# Minibinder mutations against a Microbulbifer DUF4440 protein

The target is a DUF4440 domain-containing protein from Microbulbifer.

Target sequence: MRAITLSLLLVLAAAQSRADDREELQKLLHHFIDNAASNAEAHQRFWAEDLIYTSSAGKRFGKEQIMQGMEKGADEPMTVSYAAEDVDIRLLGDTAVVAFKLVANDSDKGEKNYYFNTGTFVKRQGDWYVLAWQATQIPEEGSKPKN

Starting binder sequence: NSSSSTYDADEVYNRLLEILANYNNPEELREKLYDFAYEYTGSEKLAERYVEKAMRIVERIAKTGKSEEEKRRITAKALTGTILLILMFGVASQ

Computed backbone of the complex, before any changes:
């Protein structure tokens, strides 16, 4: 194999590895958002054991607190849907910063709520987990787009 | 002092049990749940969303044939999970 051909193969392999990670992170995020309100198993999979969660209400907690609250909560019918929009993934090897807009549709009459979220994901033993998460509510005056 | 900045499911559960055992009418219960949620979230909007969901849960469980003690425990568990969802997503399921 010529040196030029080997260098091209190494570049292509690196590009493919980044594309695979980006696709995996997209799937992981959307699966979590689709299941997060009612599915404790989704939380168990998503969060790293050393998670730092910072809520928009100024509370800070970890995976243990999330799992305790999910266990204590009753199953309730879901009438709120969540979506992740404007997903921006910044890959840095086995670390990724993922920024997105959380859309919470809690009204069938077209009212939506928006939060900016930033998560730091880490790849450990071949799987991605969230190490840090910050949610910030978008101010109501600037956060009420119409359909 | 340091626990006020985190989420502790057991502490929340016990506080909600106390609220559910110590009210005289639905309006008083609503007020106590609002005060709890406002203290916990610092937000009038989030507190209002919590109370709306919480009162539906209370009313649904009140209609079961369970003992009053069982109703309080089941309700307190559900309301503990509800405040977690409010903290994490800013809204709760109905």
């Amino acid at each position: 194999m010529r040196a030029i051909t080997l260098s091209l193969l190494l570049v292509l392999a690196a590009a493919q590895s980044r594309a695979d990670d980006r696709e995996e992170l997209q799937k992981l995020l959307h699966h979590f958002i689709d299941n997060a309100a009612s599915n404790a198993e989704a939380h168990q999979r998503f969060w790293a054991e050393d998670l730092i969660y910072t809520s928009s209400a100024g509370k800070r907690f970890g995976k243990e607190q999330i799992m305790q609250g999910m266990e204590k909560g009753a199953d309730e019918p879901m009438t709120v849907s969540y979506a992740a929009e404007d997903v921006d993934i910044r890959l840095l090897g086995d670390t990724a910063v993922v920024a997105f807009k959380l859309v919470a549709n809690d009204s069938d009459k077209g009212e939506k709520n928006y939060y900016f979220n930033t998560g730091t994901f880490v790849k450990r033993q071949g799987d991605w987990y969230v190490l840090a998460w910050q949610a910030t509510q978008i101010p109501e005056e600037g956060s009420k787009p119409k359909n | 002092n340091s626990s006020s900045s985190t989420y502790d499911a057991d502490e929340v559960y016990n506080r909600l049990l106390e609220i559910l055992a110590n009210y005289n009418n639905p309006e008083e219960l609503r007020e106590k749940l609002y005060d709890f949620a406002y203290e916990y979230t610092g937000s009038e909007k989030l507190a209002e969303r919590y109370v709306e969901k919480a009162m539906r849960i209370v009313e649904r469980i009140a209609k079961t044939g369970k003992s009053e003690e069982e109703k309080r425990r089941i309700t307190a568990k559900a309301l503990t999970g509800t405040i977690l969802l409010i903290l994490m997503f800013g809204v709760a399921s109905q």

All structures and binding outcomes here come from computed predictions, not measurements.

## Trial 1: G90F

Introducing G90F into the starting binder, the current lead, decreases its predicted affinity. Loop residue Gly90 only grazes target Tyr115, whereas phenylalanine reaches target Ile33, Ala36, Tyr82 and Leu102. The pose shifts, however, and the binder loses its Thr6 hydrogen bond, Arg60 salt bridge and Phe89 contact with target Ala36. The ring may crowd a site that Phe89 already fills. It is dropped.

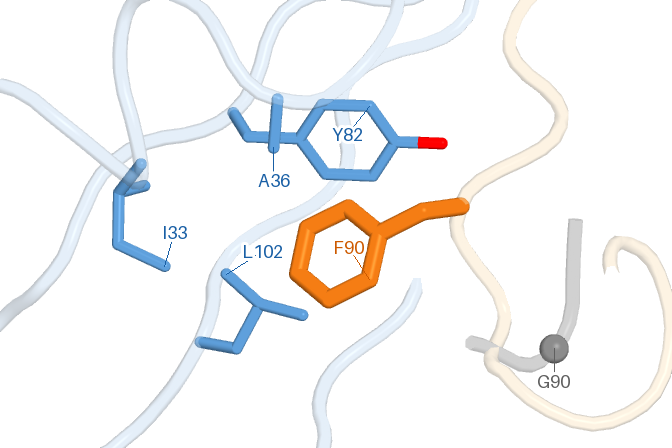
G90F near target Ile33, Ala36, Tyr82 and Leu102, with the old binder overlaid on the new pose (old side chain gray, new orange, target residues blue). Throughout, dashed lines are the polar contacts of just the one model drawn; only those that persist from model to model count as bonds in the text.

## Trial 2: T6S/L84F

For this binder, T6S/L84F is predicted to hinder binding severely, and is discarded. Loop residue Thr6 hydrogen-bonds to the target's Arg60 backbone, while Leu84 in helix 4 nestles against target Phe61, Ile66, Gly69 and Met70. The variant cannot be placed reliably. Phenylalanine may be too bulky there, but neither mutation is isolated.

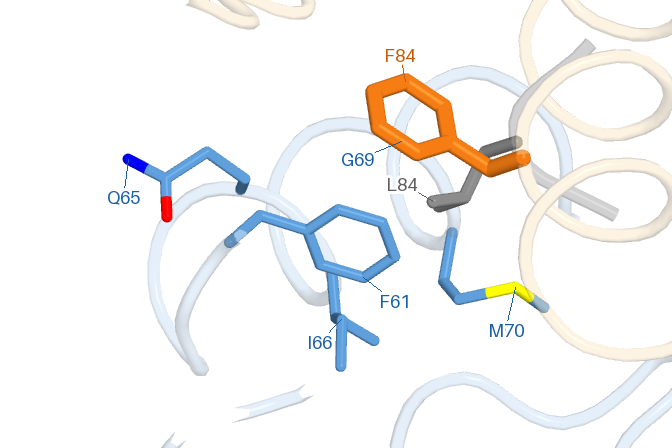
L84F beside target Phe61, Ile66, Gly69 and Met70.

## Trial 3: T6Y

Swapping in T6Y is expected to leave a much weaker binder. Tyrosine merely brushes target Arg60, giving up threonine's hydrogen bond to its backbone. A short hydroxyl side chain probably suits this spacing better, and Thr6 stays.

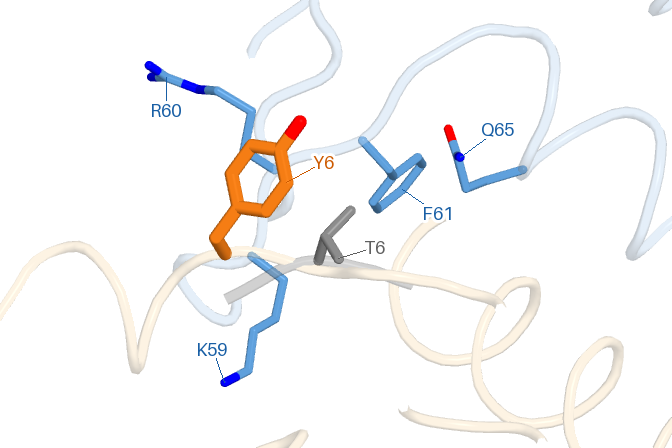
T6Y near target Lys59, Arg60 and Phe61.

## Trial 4: A9S

Introducing A9S lowers the modelled affinity. Ala9 in helix 1 rests against target Gln68 and Lys72; serine hydrogen-bonds to Gln68 but leaves Lys72. The binder's Thr6 hydrogen bond and Tyr7 contact with target Gly69 also disappear. The new bond apparently fails to repay these losses, so Ala9 remains.

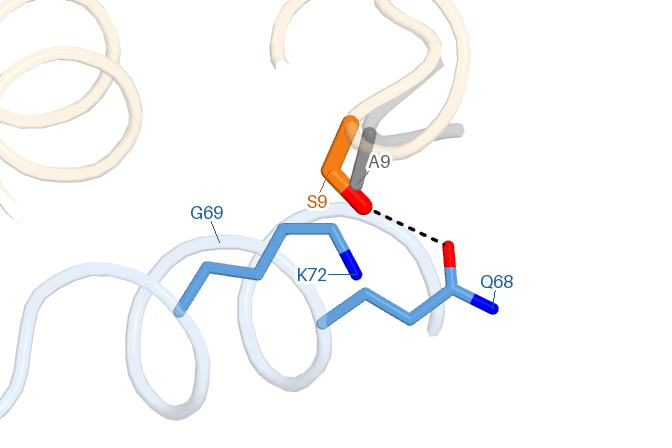
A9S beside target Gln68, Gly69 and Lys72.

## Trial 5: Y40Q/L87Q

Y40Q/L87Q greatly hinders predicted binding and is set aside. Tyr40 in helix 2 and Leu87 in helix 4 both lie against target Lys59, and the variant yields no trustworthy pose. Glutamines may cover the lysine's hydrocarbon stem poorly, though their separate effects are unknown.

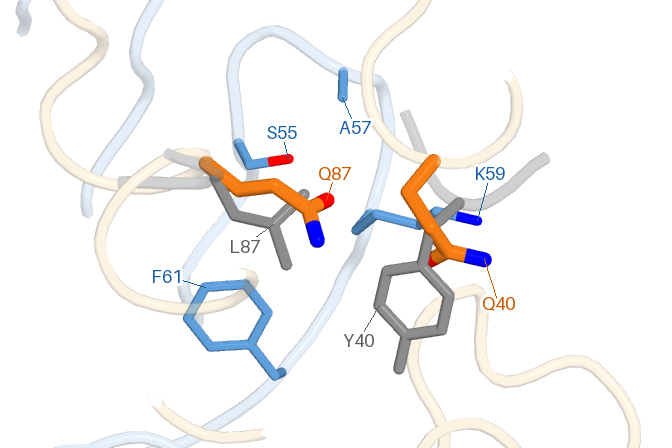
Y40Q/L87Q near target Ser55, Ala57, Lys59 and Phe61.

## Trial 6: Y13D

Swapping in Y13D gives a weaker predicted binder. Tyr13 in helix 1 leans on target Lys72. Aspartate, despite its complementary charge, makes no lasting target contact, and the binder's Thr6 hydrogen bond is lost. Reach and nonpolar surface seem more useful here than charge; Tyr13 is kept.

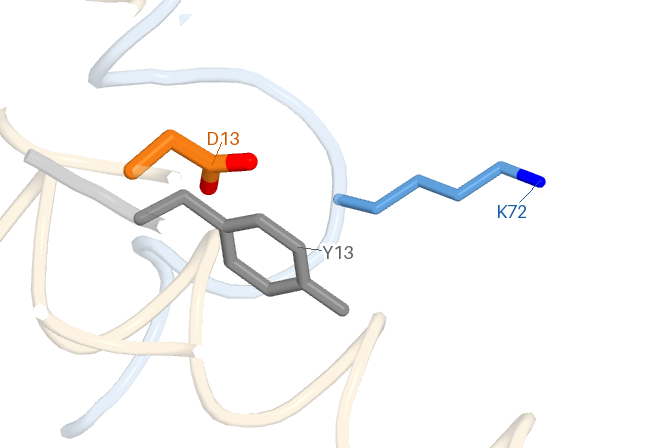
Y13D near target Lys72.

## Trial 7: T6V/R60L/L87N

Introducing T6V/R60L/L87N reduces the computed affinity. Val6 meets target Gln65 but lacks threonine's hydrogen-bonding hydroxyl. In helix 3, Leu60 trades a salt bridge with target Glu76 for contact with Pro77. Asn87 only skims target Lys59 and its neighbours, and binder Phe89 leaves target His43. Any of these could contribute, and none of the mutations is retained.

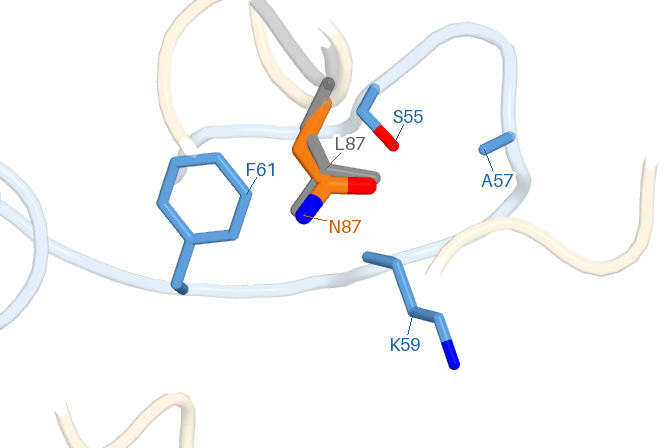
L87N near target Ser55, Ala57, Lys59 and Phe61.

## Trial 8: S93A

For this binder, S93A is roughly neutral in predicted binding. Ser93 in the C-terminal loop touches target Met78. Alanine keeps only glancing contact, while binder Val91 picks up target Val80. The hydroxyl appears dispensable, but the current lead stands.

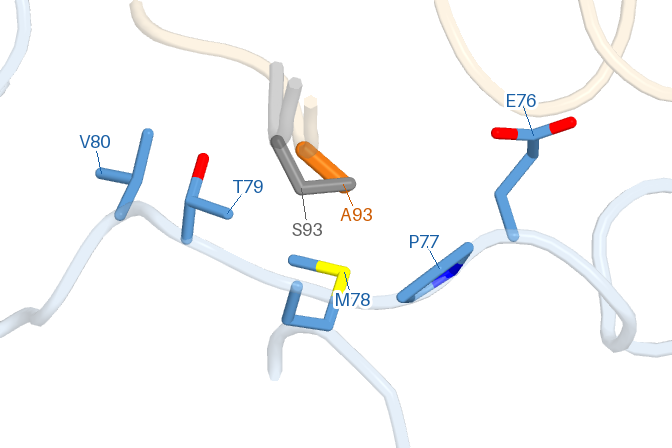
S93A near target Pro77, Met78 and Val80.

## Trial 9: A9F/F89Y

Swapping in A9F/F89Y is predicted to weaken the binder. Phe9 gains target Gln65 and Gly69 but loses Lys72, while binder Tyr7 loses Gln65 and Gly69, suggesting competition for space. In helix 4, Tyr89 keeps target Tyr82 and Leu102 and forms a backbone hydrogen bond with Tyr115, but abandons Phe32, Ala36 and His43. Its hydroxyl may suit this largely nonpolar pocket poorly. The effects cannot be separated, and both mutations are dropped.

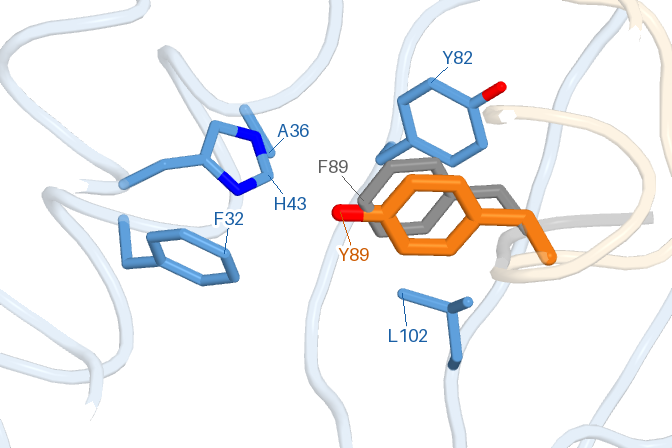
F89Y among target Phe32, Ala36, His43, Tyr82 and Leu102.

## Trial 10: M88V/V91H

Introducing M88V/V91H sharply decreases predicted affinity, leaving no dependable pose. Met88 in helix 4 sits among target His43, Trp47, Tyr53, Phe61 and Ile66, and loop residue Val91 lies against target Tyr82 and Asn113. Valine may be too short for the first site, or histidine too bulky and polar for the second. The pair is rejected.

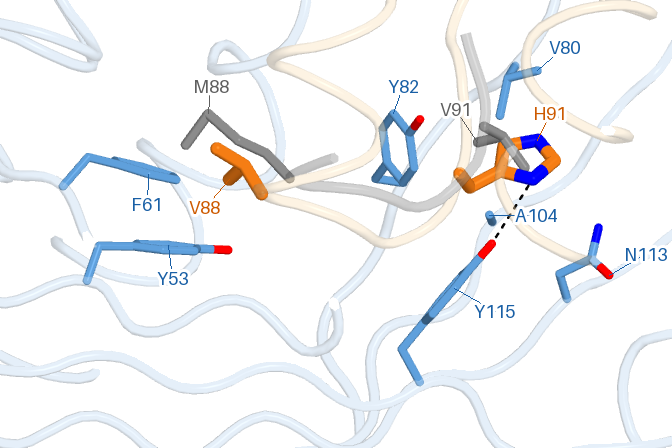
M88V/V91H near target Tyr53, Phe61, Tyr82 and Asn113.

## Trial 11: Y7F

For this binder, Y7F helps predicted binding. The ring in the N-terminal loop meets target Phe61, Gln65 and Gly69 with or without its hydroxyl. Binder Ala9 and Asp10 gain hydrogen bonds to target Gln68, and binder Arg56 reaches target Asp108. Removing the hydroxyl may let this region settle more favorably. The variant becomes the current lead.

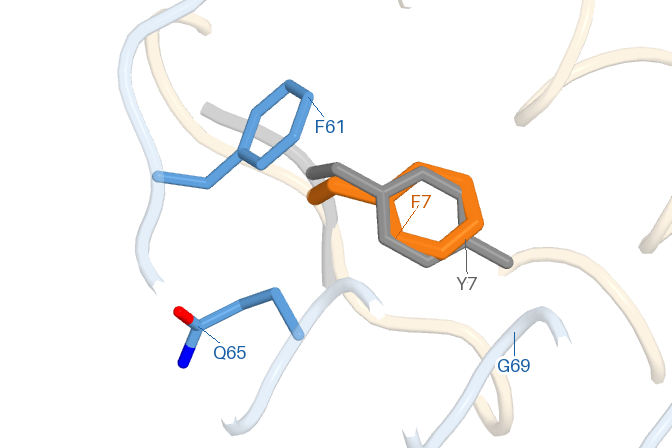
Y7F against target Phe61, Gln65 and Gly69.

## Trial 12: S4Q/I74R

Swapping in S4Q/I74R yields a stronger predicted binder, and both mutations carry forward. Loop residue Gln4 preserves serine's backbone hydrogen bond with target Lys59. In helix 4, Ile74 hardly reaches target Glu76, whereas the long, positive arginine forms a salt bridge with it. Binder Ile61 also meets Glu76, and binder Val91 engages target Tyr82 and Asn113. The salt bridge is a plausible but unisolated contributor.

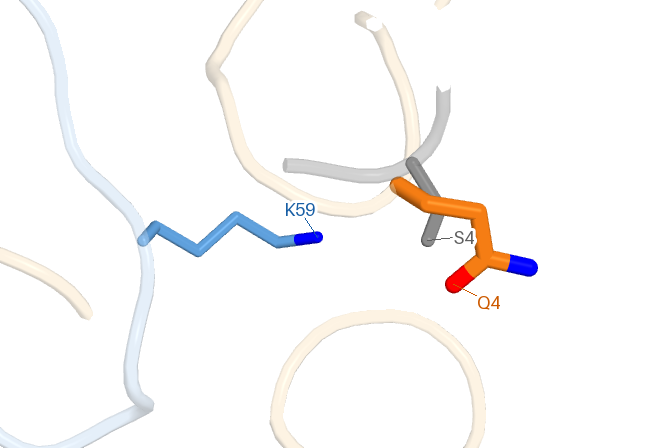
S4Q beside target Lys59.

## Trial 13: A9P/K53E/S93G

Introducing A9P/K53E/S93G increases predicted affinity, making this the current lead. Pro9 extends alanine's contact with target Gln68 to Gln65 and Lys72, and may steady the start of helix 1. However, Glu53 in helix 3 forfeits lysine's hydrogen bond to target Thr79 and salt bridges with Asp106 and Asp108. Gly93 gives up serine's contacts with target Ala37 and Met78 through Val80. Given these losses, the contacts do not readily explain the gain, and no single mutation can be credited.

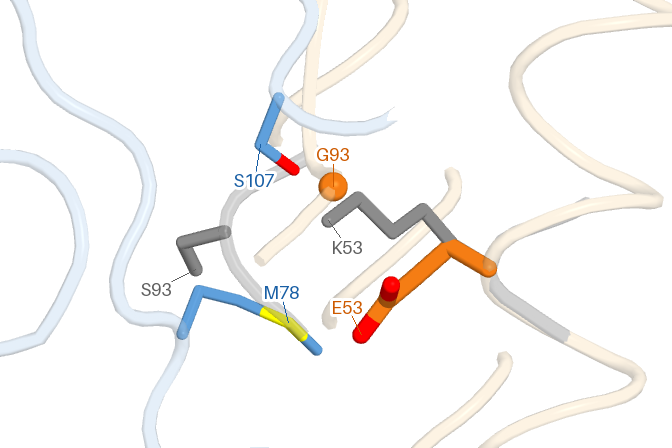
K53E/S93G near target Met78 and Ser107, with the old binder overlaid on the new pose.

## Trial 14: R74I/G93S

R74I/G93S, which restores the starting residues at these positions, hinders predicted binding. Ile74 loses the salt bridge with target Glu76, and Ser93 finds no stable partner. Binder Pro9 and Tyr40 also part from target Lys72 and Lys59, respectively. This fits a useful role for Arg74 without proving it. The current lead is unchanged.

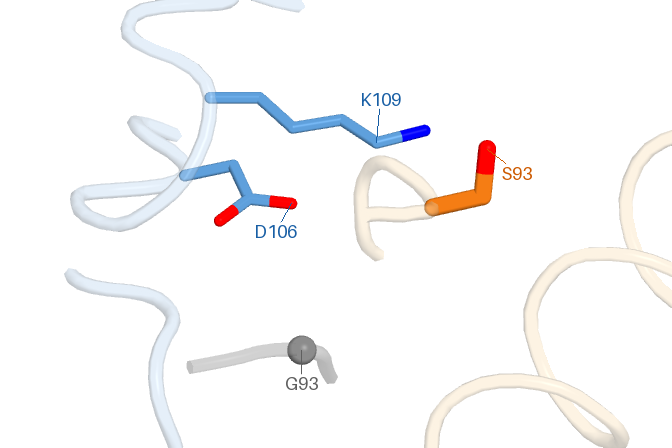
G93S near target Asp106 and Lys109, with the old binder overlaid on the new pose.

## Trial 15: R74N/A78N

Swapping in R74N/A78N is expected to leave a far weaker binder, and the pair is discarded. Both helix 4 positions lose target Glu76: Asn74 has no persistent contact, and Asn78 only grazes target Lys72, Gly73 and Ala74. Short, neutral asparagine cannot reproduce arginine's salt bridge and may fit poorly in alanine's place.

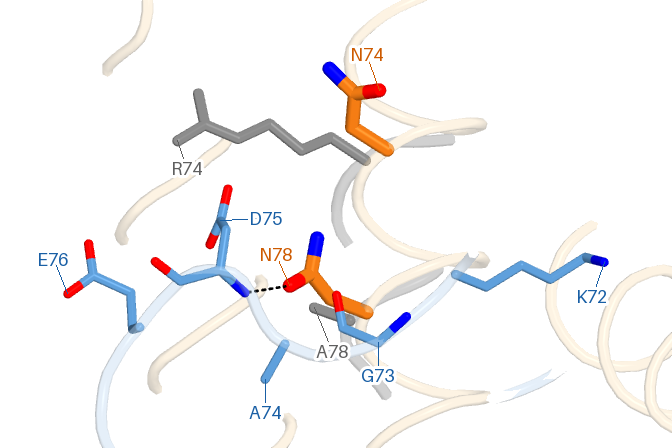
R74N/A78N near target Lys72, Gly73, Ala74 and Glu76.

## Trial 16: M88E/V91L/A92G

Introducing M88E/V91L/A92G greatly lowers the modelled affinity. Glu88 retains target Tyr53 and Ile66 but loses His43 and Trp47. Leu91 shifts from target Ala104 toward Met78 and loses the backbone hydrogen bond with Tyr82, while loop position 92 remains peripheral. Placing a charge in a largely hydrophobic pocket is a likely, though unisolated, cost. None of these is kept.

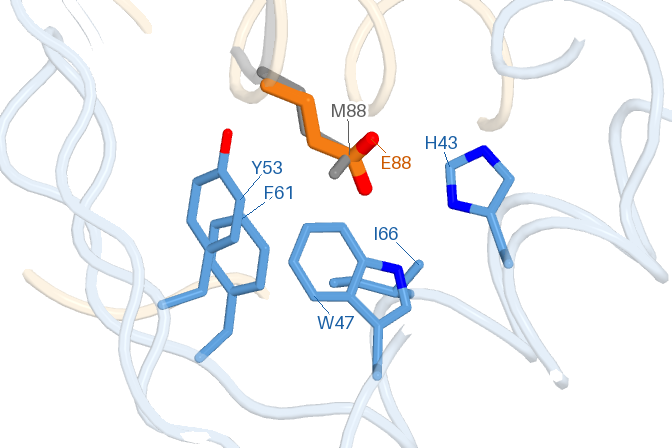
M88E among target His43, Trp47, Tyr53 and Ile66.

## Trial 17: R49N/E52N/V91L

For this binder, R49N/E52N/V91L leaves predicted binding about the same and is not adopted. In helix 3, Asn49 loses arginine's hydrogen bond to target Asn113 and salt bridge with Glu140, while position 52 stays marginal. Leu91 retains target Val80, Ala104 and the Tyr82 hydrogen bond, and adds Asp106. Leucine therefore seems tolerable here, pointing toward the other mutations in trial 16, although gains and losses could be cancelling.

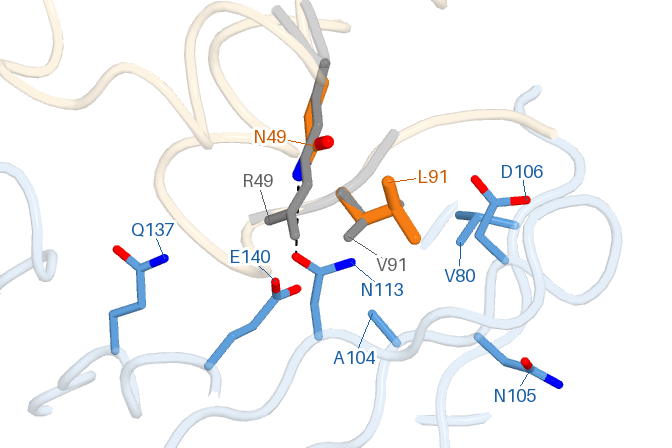
R49N/V91L near target Val80, Ala104, Asp106, Asn113 and Glu140.

## Final design

The best design comes from trial 13 and carries S4Q/Y7F/A9P/K53E/I74R/S93G. It is predicted to bind far better than the starting binder, with a confidently modelled interface.

Final binder sequence: NSSQSTFDPDEVYNRLLEILANYNNPEELREKLYDFAYEYTGSEKLAERYVEEAMRIVERIAKTGKSEEEKRRRTAKALTGTILLILMFGVAGQ

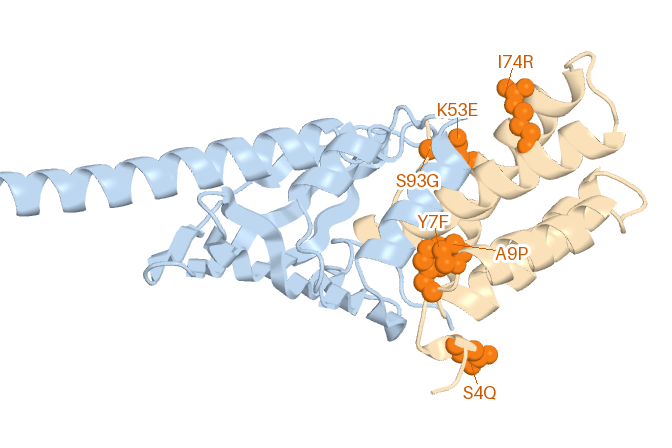
The final complex, with the target pale blue, the binder pale orange and side chains that differ from the start as orange spheres.

## What the target wants from a binder

The predictions favor a hydrophobic core on binder helix 4: Leu84 against target Phe61, Ile66 and Met70, Met88 reaching Trp47 and Tyr53, and Phe89 among Phe32, Tyr82 and Leu102. An aliphatic residue suits binder position 91, beside target Val80 and Ala104. Support for these choices comes mainly from contacts and combined mutations.

Around this core, they favor binder Thr6 hydrogen-bonded to the target's Arg60 backbone, phenylalanine at position 7 and a compact nonpolar residue such as proline at 9. Binder Tyr13 covers target Lys72, Tyr40 and Leu87 cover target Lys59, and arginines at binder positions 60 and 74 complement target Glu76.

The predictions argue against large rings at binder positions 6 and 90, serine at 9 and aspartate at 13. Less certainly, they disfavor enlarging Leu84, shortening or charging Met88, and polar replacements at 78, 87 or 89. An added contact is no guarantee of a predicted gain when established ones are displaced.